Scientist: The target is the fibrinogen C-terminal domain of human contactin-associated protein-like 4.

Target sequence: NSIYEQSCEAYKHRGNTSGFYYIDSDGSGPLEPFLLYCNMTETAWTIIQHNGSDLTRVRNTNPENPYAGFFEYVASMEQLQATINRAEHCEQEFTYYCKKSRLVNKQDGTPLSWWVGRTNETQTYWGGSSPDLQKCTCGLEGNCIDSQYYCNCDADRNEWTNDTGLLAYKEHLPVTKIVITDTGRLHSEAAYKLGPLLCQGDRSFW

Starting minibinder: QNRSELVGKSWTADEAEQRAEELRRGFDQLNRDLLENRALAQSGAISPQEARRRHRALMRQRDRLTIQLAGLAMAIRNDPALKAEAARRAAAQ

Here is the predicted structure of the unmutated complex.
């Protein structure tokens, strides 16, 4: 039996405050305990970091010469899977900053960017949306800069804008790879930021 | 593909502990400031515009703390001596 708790929520229930804690997500199973940061609020939030937290500029891409960004996390994918499965909710914030660079698709539906998560499957939905929708947060809320598009970036404006939202289908998280192809046209510029994986709660405290 | 700003940075255990404590205090302060801003906005003590301005500043602070946390977390992961010491200190909690 491990001397470590299985989640940040379990440490919070013991009365512990925010900080780094060793987490043994599968208890006495084969996974090694690993160090995570717990942000203790009304519930415990587990903050799972990766090596790509800084704003990253992307230039000179097209479908034949794409950009691929990869994200390495502080724990193994097996440890992350156990942590995610135990949590009640997980999310990851993604922001795409764009100038003459489309995020989701051309008007003909051709995908221009996608990501890969824990399942190793390609995902073409983005923050604020669900796996089967091709809308960004602004499209779902009806407040995109151009109402004819479902994402700010897809309006293809020659001025900076962004699409920001939460990827919240925890079975697909965390993001391990992103692919960007529409940064090579005249005056195209783009950047992205991927937040840490944030997981909340512990299903064992039902 | 992605660059980590501080992957492989060499730290002593005391330096890592000091940075962890600084981060803990920073997140605690951020949490308090977020609650206060929400309360002020809900009570009408500040305008919706001022509440949004304060919120954006707090999110910039969160982003800075997140980058610092990522650096520390990756440094501990990649250094066996630091990893062992962090484990000993965590067991004492």
């Amino acid at each position: 039996n491990s001397i470590y708790e299985q989640s940040c929520e379990a440490y919070k229930h013991r009365g512990n405050t925010s900080g780094f804690y060793y987490i043994d997500s599968d208890g006495s199973g084969p996974l090694e305990p690993f160090l995570l940061y717990c942000n203790m609020t009304e519930t415990a939030w587990t903050i799972i970091q990766h090596n790509g937290s800084d704003l990253t500029r992307v230039r000179n891409t097209n479908p034949e010469n794409p950009y691929a960004g990869f994200f390495e996390y502080v724990a193994s994918m097996e440890q992350l899977q156990a942590t995610i499965n135990r949590a009640e909710h997980c999310e990851q914030e993604f922001t795409y900053y764009c100038k003459k660079s489309r995020l989701v698709n051309k008007q003909d539906g051709t995908p221009l960017s996608w990501w890969v998560g824990r399942t190793n499957e390609t995902q073409t939905y983005w923050g604020g949306s669900s796996p089967d929708l091709q809308k960004c947060t602004c499209g779902l809320e009806g407040n995109c800069i151009d109402s004819q598009y479902y994402c700010n970036c897809d309006a293809d404006r020659n001025e900076w804008t962004n699409d920001t939202g939460l990827l919240a289908y925890k079975e697909h998280l965390p993001v391990t790879k992103i692919v960007i192809t529409d940064t090579g046209r005249l005056h195209s510029e783009a950047a992205y930021k991927l937040g840490p994986l944030l997981c909340q709660g512990d299903r064992s405290f039902w | 593909q992605n660059r980590s700003e501080l992957v492989g940075k060499s730290w002593t255990a005391d330096e890592a502990e000091q940075r962890a404590e600084e981060l803990r205090r920073g997140f605690d302060q951020l949490n308090r400031d977020l609650l206060e801003n929400r309360a002020l906005a809900q009570s009408g003590a500040i305008s919706p515009q001022e509440a949004r301005r304060r919120h954006r500043a707090l999110m910039r602070q969160r982003d800075r703390l997140t980058i610092q946390l990522a650096g520390l977390a990756m440094a501990i992961r990649n250094d066996p001596a630091l990893k062992a010491e962090a484990a000993r200190r965590a067991a004492a909690q």

All structures and binding effects here are predicted, not measured.

The first trial is A86→S, where the binder's alanine grazes target Y22. Is it predicted to be an improvement?

Colleague: No, a large step backward, with no reliable binding pose. Serine may weaken helix 4, since so faint a contact hardly explains the loss.

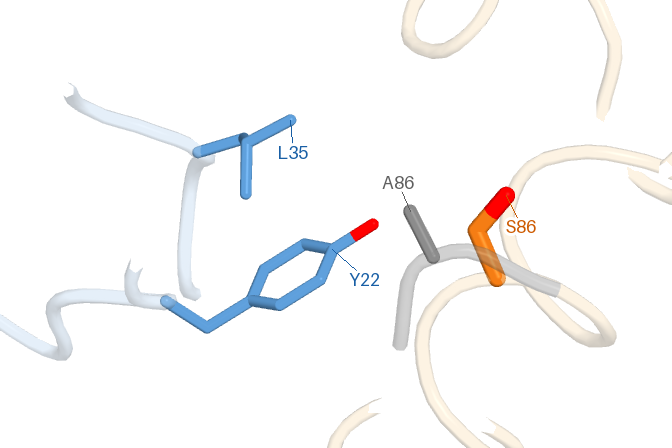
A86→S near target Y22 and L35, with the old side chain gray, the new one orange and target residues blue. The close-ups each come from a single predicted structure, whose polar contacts are dashed; only those that persist from model to model count as bonds in the text.

Scientist: In helix 3, M74 rests on target N51 and V74, while K83 in helix 4 brushes target Y22. Is M74→V + K83→M harmful or helpful?

Colleague: Very harmful, by prediction, and no clear pose emerges. Valine may be too short to replace methionine, but either swap could be responsible.

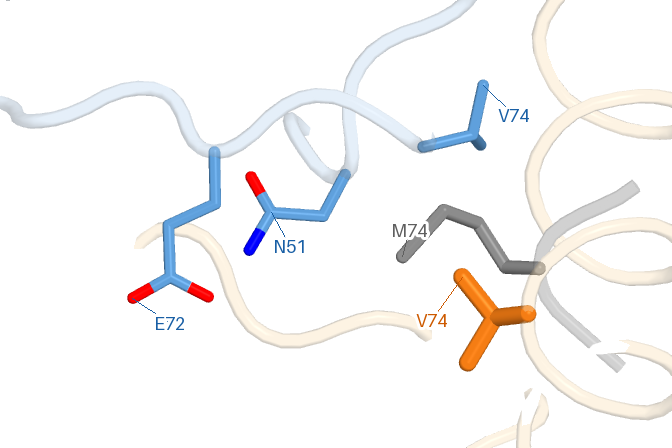
Binder M74→V beside target N51, E72 and V74.

Scientist: R3, in helix 1, has no lasting contact with the target. Would ordering R3→Y give me a better binder?

Colleague: Yes, a far better predicted binder, and it becomes the incumbent. Y3 lies against target N51 and S53 and makes a backbone hydrogen bond to D54. The ring probably anchors helix 1 on this loop, although binder R38 loses its salt bridge to target E42.

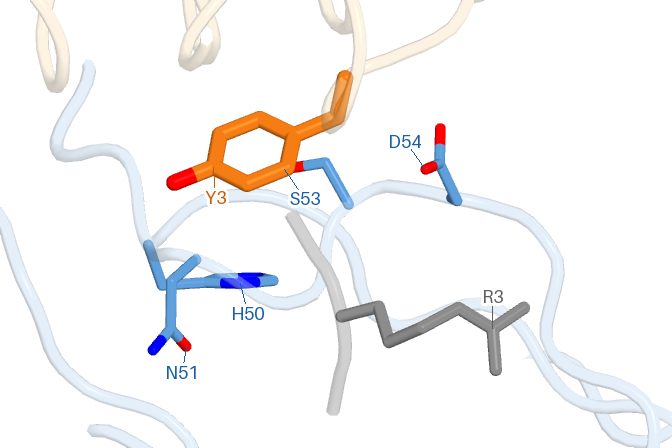
R3→Y near target H50, N51, S53 and D54, with the old binder laid onto the new pose.

Scientist: Binder N31 hydrogen-bonds to target N39, A70 touches target Q49, and A73 touches target F20 and Q49. Which way does N31→L + A70→Y + A73→W push binding?

Colleague: Sharply downward in the prediction, leaving no trustworthy pose. Leucine cannot make that side-chain hydrogen bond, and two big rings may crowd helix 3 off the surface.

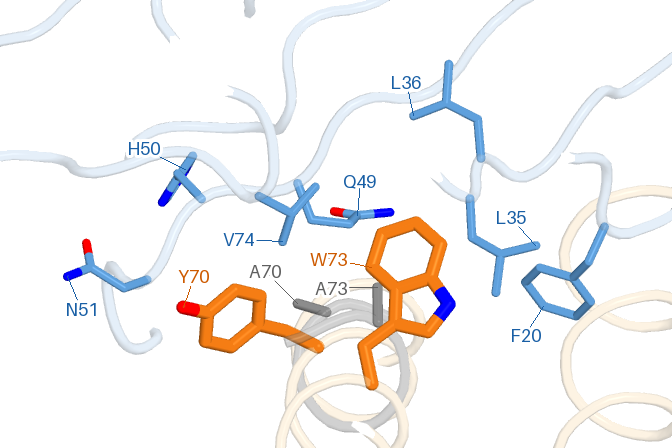
A73→W and A70→Y among target F20, L35, Q49 and N51.

Scientist: T66, in helix 3, meets target P196 and makes a backbone hydrogen bond to Q49. Does T66→K improve on the incumbent?

Colleague: No, predicted binding is far worse and the placement is uncertain. A charge probably suits the nonpolar patch around the proline poorly.

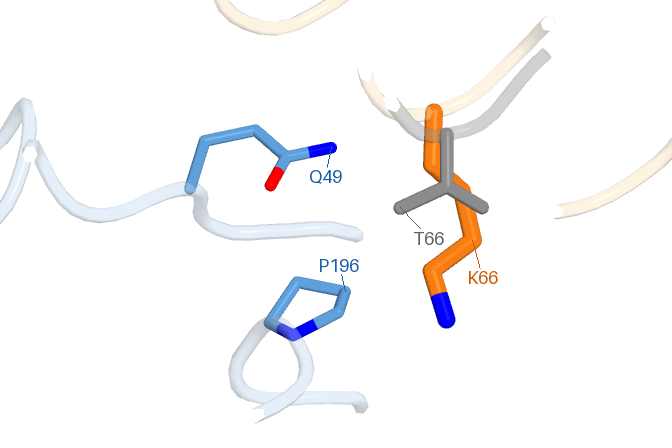
T66→K beside target Q49 and P196.

Scientist: R77, further along helix 3, touches target V74, forms a salt bridge with E72 and hydrogen-bonds to the Y73 backbone. Does R77→H hurt or help?

Colleague: It is predicted to hurt. Histidine keeps only the V74 contact, and the pose shifts, taking binder A20 and F27 off target F20 and Y37. Losing arginine's polar links may matter in this design.

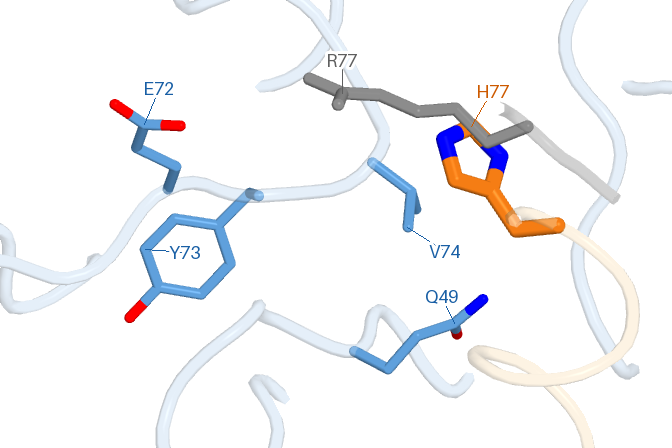
R77→H near target E72, Y73 and V74.

Scientist: Binder Y3 holds target N51, S53 and D54. Would Y3→H give me a better binder?

Colleague: No, one expected to be far worse. The pose changes, with H3 touching and hydrogen-bonding to target R57. The smaller, more polar ring apparently cannot hold tyrosine's place.

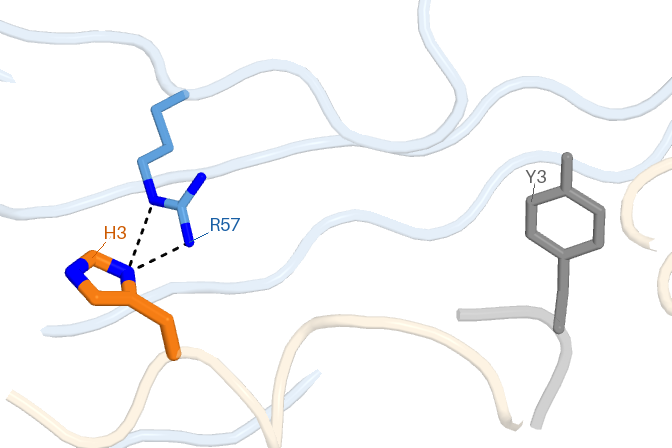
Y3→H near target R57, with the old binder laid onto the new pose.

Scientist: Binder D28 skims target S18, A70 meets target Q49, and R77 holds target E72, Y73 and V74. Where does D28→E + A70→T + R77→N send binding?

Colleague: Far downward, as modelled. E28 only brushes target T17, T70 stays on Q49, and N77 bonds to the backbone of target L35 instead. Losing arginine's contacts may contribute, but the swaps cannot be separated.

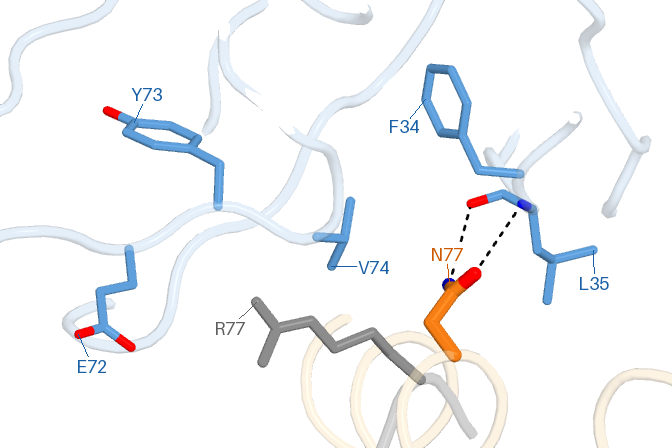
R77→N among target L35, E72, Y73 and V74.

Scientist: A20, in helix 2, touches target F20, A73 touches F20 and Q49, and R77 still holds the target's E72 loop. Is A20→M + A73→M + R77→F an improvement?

Colleague: Yes, a large predicted improvement, and all three join Y3 in the incumbent. M20 rests on F20, M73 adds target L35 to alanine's contacts, and F77 sits on target V74 without the salt bridge. Fuller hydrophobic packing is a plausible reason, though no single swap can take the credit.

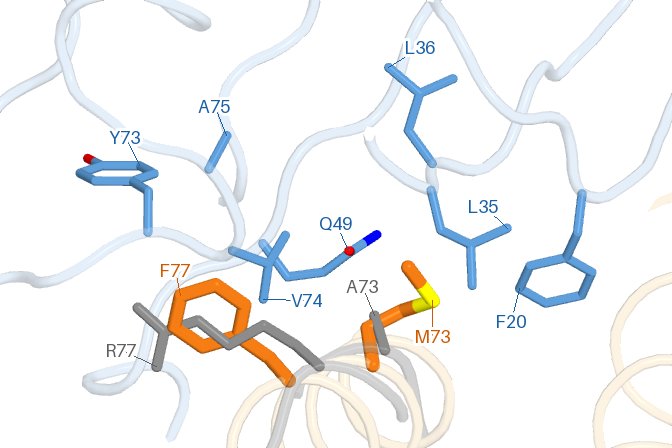
A73→M and R77→F against target F20, L35, Q49 and V74.

Scientist: Binder T66 lies on target P196, and I67 on target S53. Is T66→Y + I67→N harmful or helpful?

Colleague: Neither, by prediction, so the incumbent stays. Y66 adds target I47 and a backbone hydrogen bond to Q49, while N67 hydrogen-bonds to target S53 and D54. Those bonds may only repay the cost of displacing water.

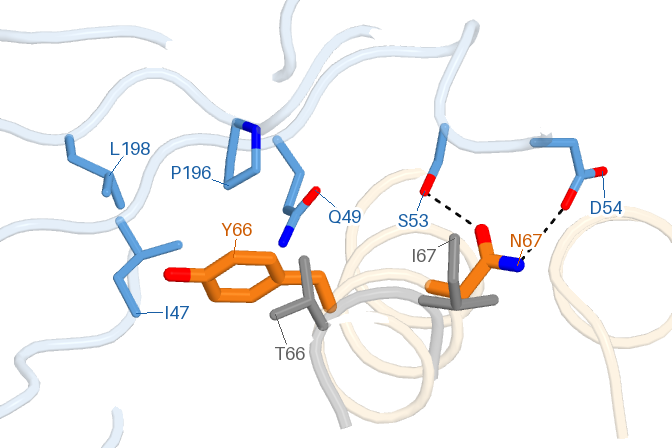
T66→Y + I67→N near target I47, S53, D54 and P196.

Scientist: With binder I67 on target S53 and F77 on target V74, would ordering I67→N + F77→A get me something better?

Colleague: No, an equivalent predicted binder. N67 bonds to target D54 and the S53 backbone, and A77 still reaches V74. The phenyl ring seems dispensable.

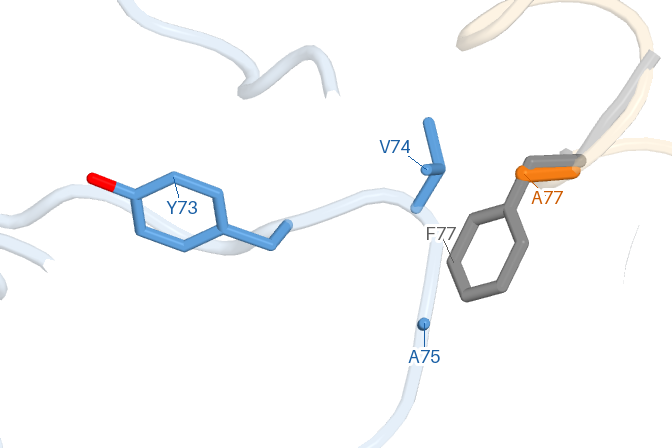
F77→A beside target Y73, V74 and A75.

Scientist: The incumbent's D28 grazes target S18, and its F77 covers target V74. In which direction does D28→A + F77→A push binding?

Colleague: Nowhere; predicted binding stays put. A28 has no stable contact and A77 scarcely reaches V74. This suggests that the earlier triple swap's gain does not depend on the ring.

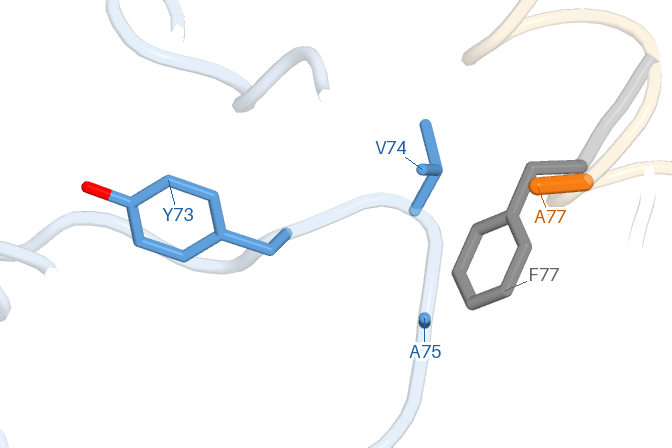
F77→A near target Y73, V74 and A75.

Scientist: Binder T66 sits on target P196, and A86 brushes target Y22. Does T66→Y + A86→L improve on the incumbent?

Colleague: Yes, a slight predicted improvement, and both swaps carry forward. Y66 spans target I47 and P196 with a backbone hydrogen bond to Q49, while L86 still only grazes Y22. Broader packing or a steadier helix 4 could help, but neither swap appears alone.

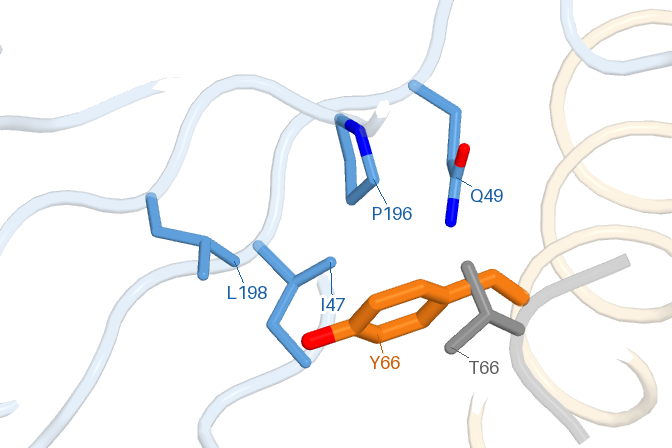
T66→Y among target I47, Q49, P196 and L198.

Scientist: Binder D28 skims target S18, and A70 rests on target Q49. Does D28→R + A70→S hurt or help?

Colleague: Neither, as computed. R28 hydrogen-bonds to target T17 and S70 to target S53, while Y66 loses its bond to Q49. These changes may roughly cancel.

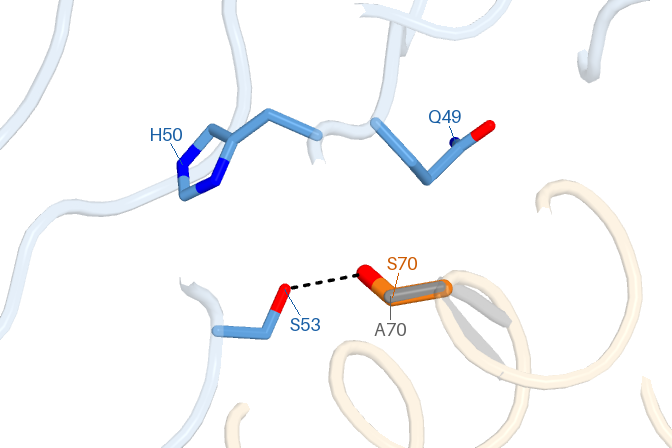
A70→S beside target Q49, H50 and S53.

Scientist: R62, in helix 3, forms a salt bridge with target E93. Would R62→K give me a better binder?

Colleague: No, one predicted to be about equal. Lysine hardly reaches E93, so that bridge probably contributes little.

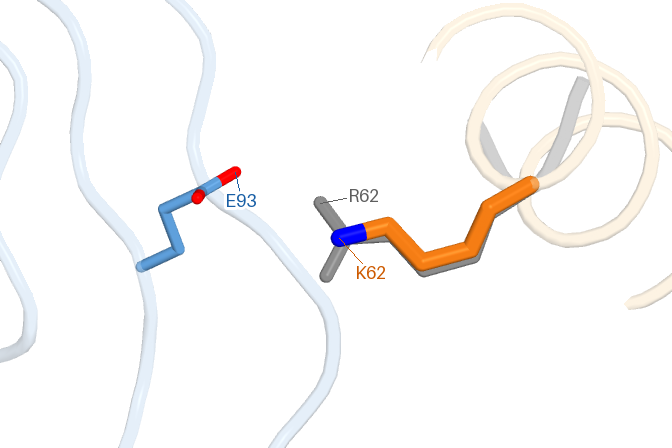
R62→K facing target E93.

Scientist: Binder L69 nestles among target F20, Y37, I47 and Q49. Which way does L69→W move binding?

Colleague: Downward, in the prediction. Tryptophan keeps those partners and adds target P196, but binder Y66 comes off I47 and Y3 loses packing against target D54. The bulk probably disturbs a site that leucine already fills.

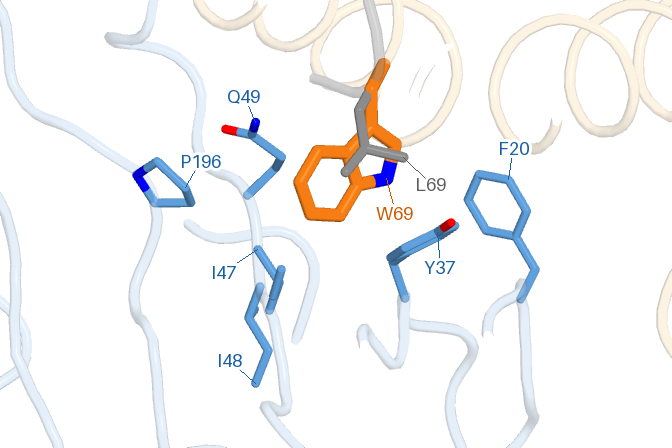
L69→W among target F20, Y37, I47, Q49 and P196.

Scientist: L23, in helix 2, touches target F20, and A70 touches target Q49. Is L23→Y + A70→S an improvement?

Colleague: No, predicted binding is roughly equal. Y23 has no consistent target contact, while S70 keeps Q49 and again bonds to target S53. Leucine's contact may be minor, or its loss may be offset.

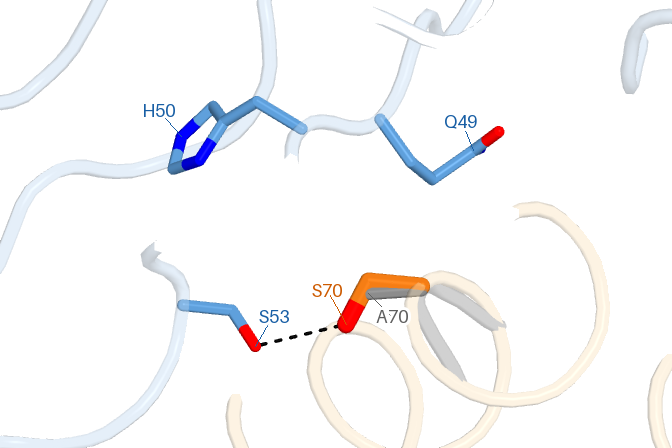
A70→S near target Q49, H50 and S53.

Scientist: Which design comes out best overall?

Colleague: The one carrying R3→Y + A20→M + T66→Y + A73→M + R77→F + A86→L. It is predicted to bind far better than the start, with a confidently modelled interface.

Its sequence: QNYSELVGKSWTADEAEQRMEELRRGFDQLNRDLLENRALAQSGAISPQEARRRHRALMRQRDRLYIQLAGLMMAIFNDPALKAELARRAAAQ

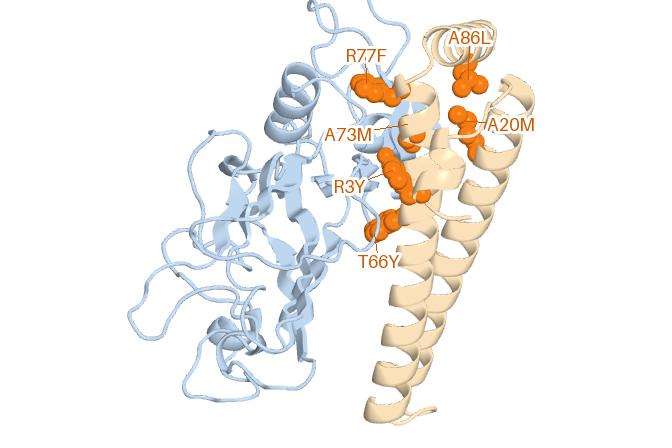
The whole final complex, with the target pale blue, the binder pale orange and side chains that differ from the start as orange spheres.

Scientist: So what does this target want from a binder?

Colleague: The predictions favor well-fitted hydrophobic cover over the target's strand residues F20, L35, Y37 and I47. On the binder, that means leucine at 69 and methionines at 20 and 73, though the evidence for those two comes from a combined swap. They also favor tyrosine at binder position 3, against the target loop from N51 to D54, and retaining M74 against target N51 and V74. Tyrosine at 66 with leucine at 86 adds a little.

With the methionines present, binder position 77 accepts phenylalanine or alanine. Extra hydrogen bonds from 28, 67 or 70 bring no evident predicted gain, and the salt bridge from 62 looks optional. The predictions argue against histidine at 3, lysine at 66, tryptophan at 69, serine at 86 and trading R77 for histidine. Large rings at 70 and 73 together with the loss of N31 also fare badly.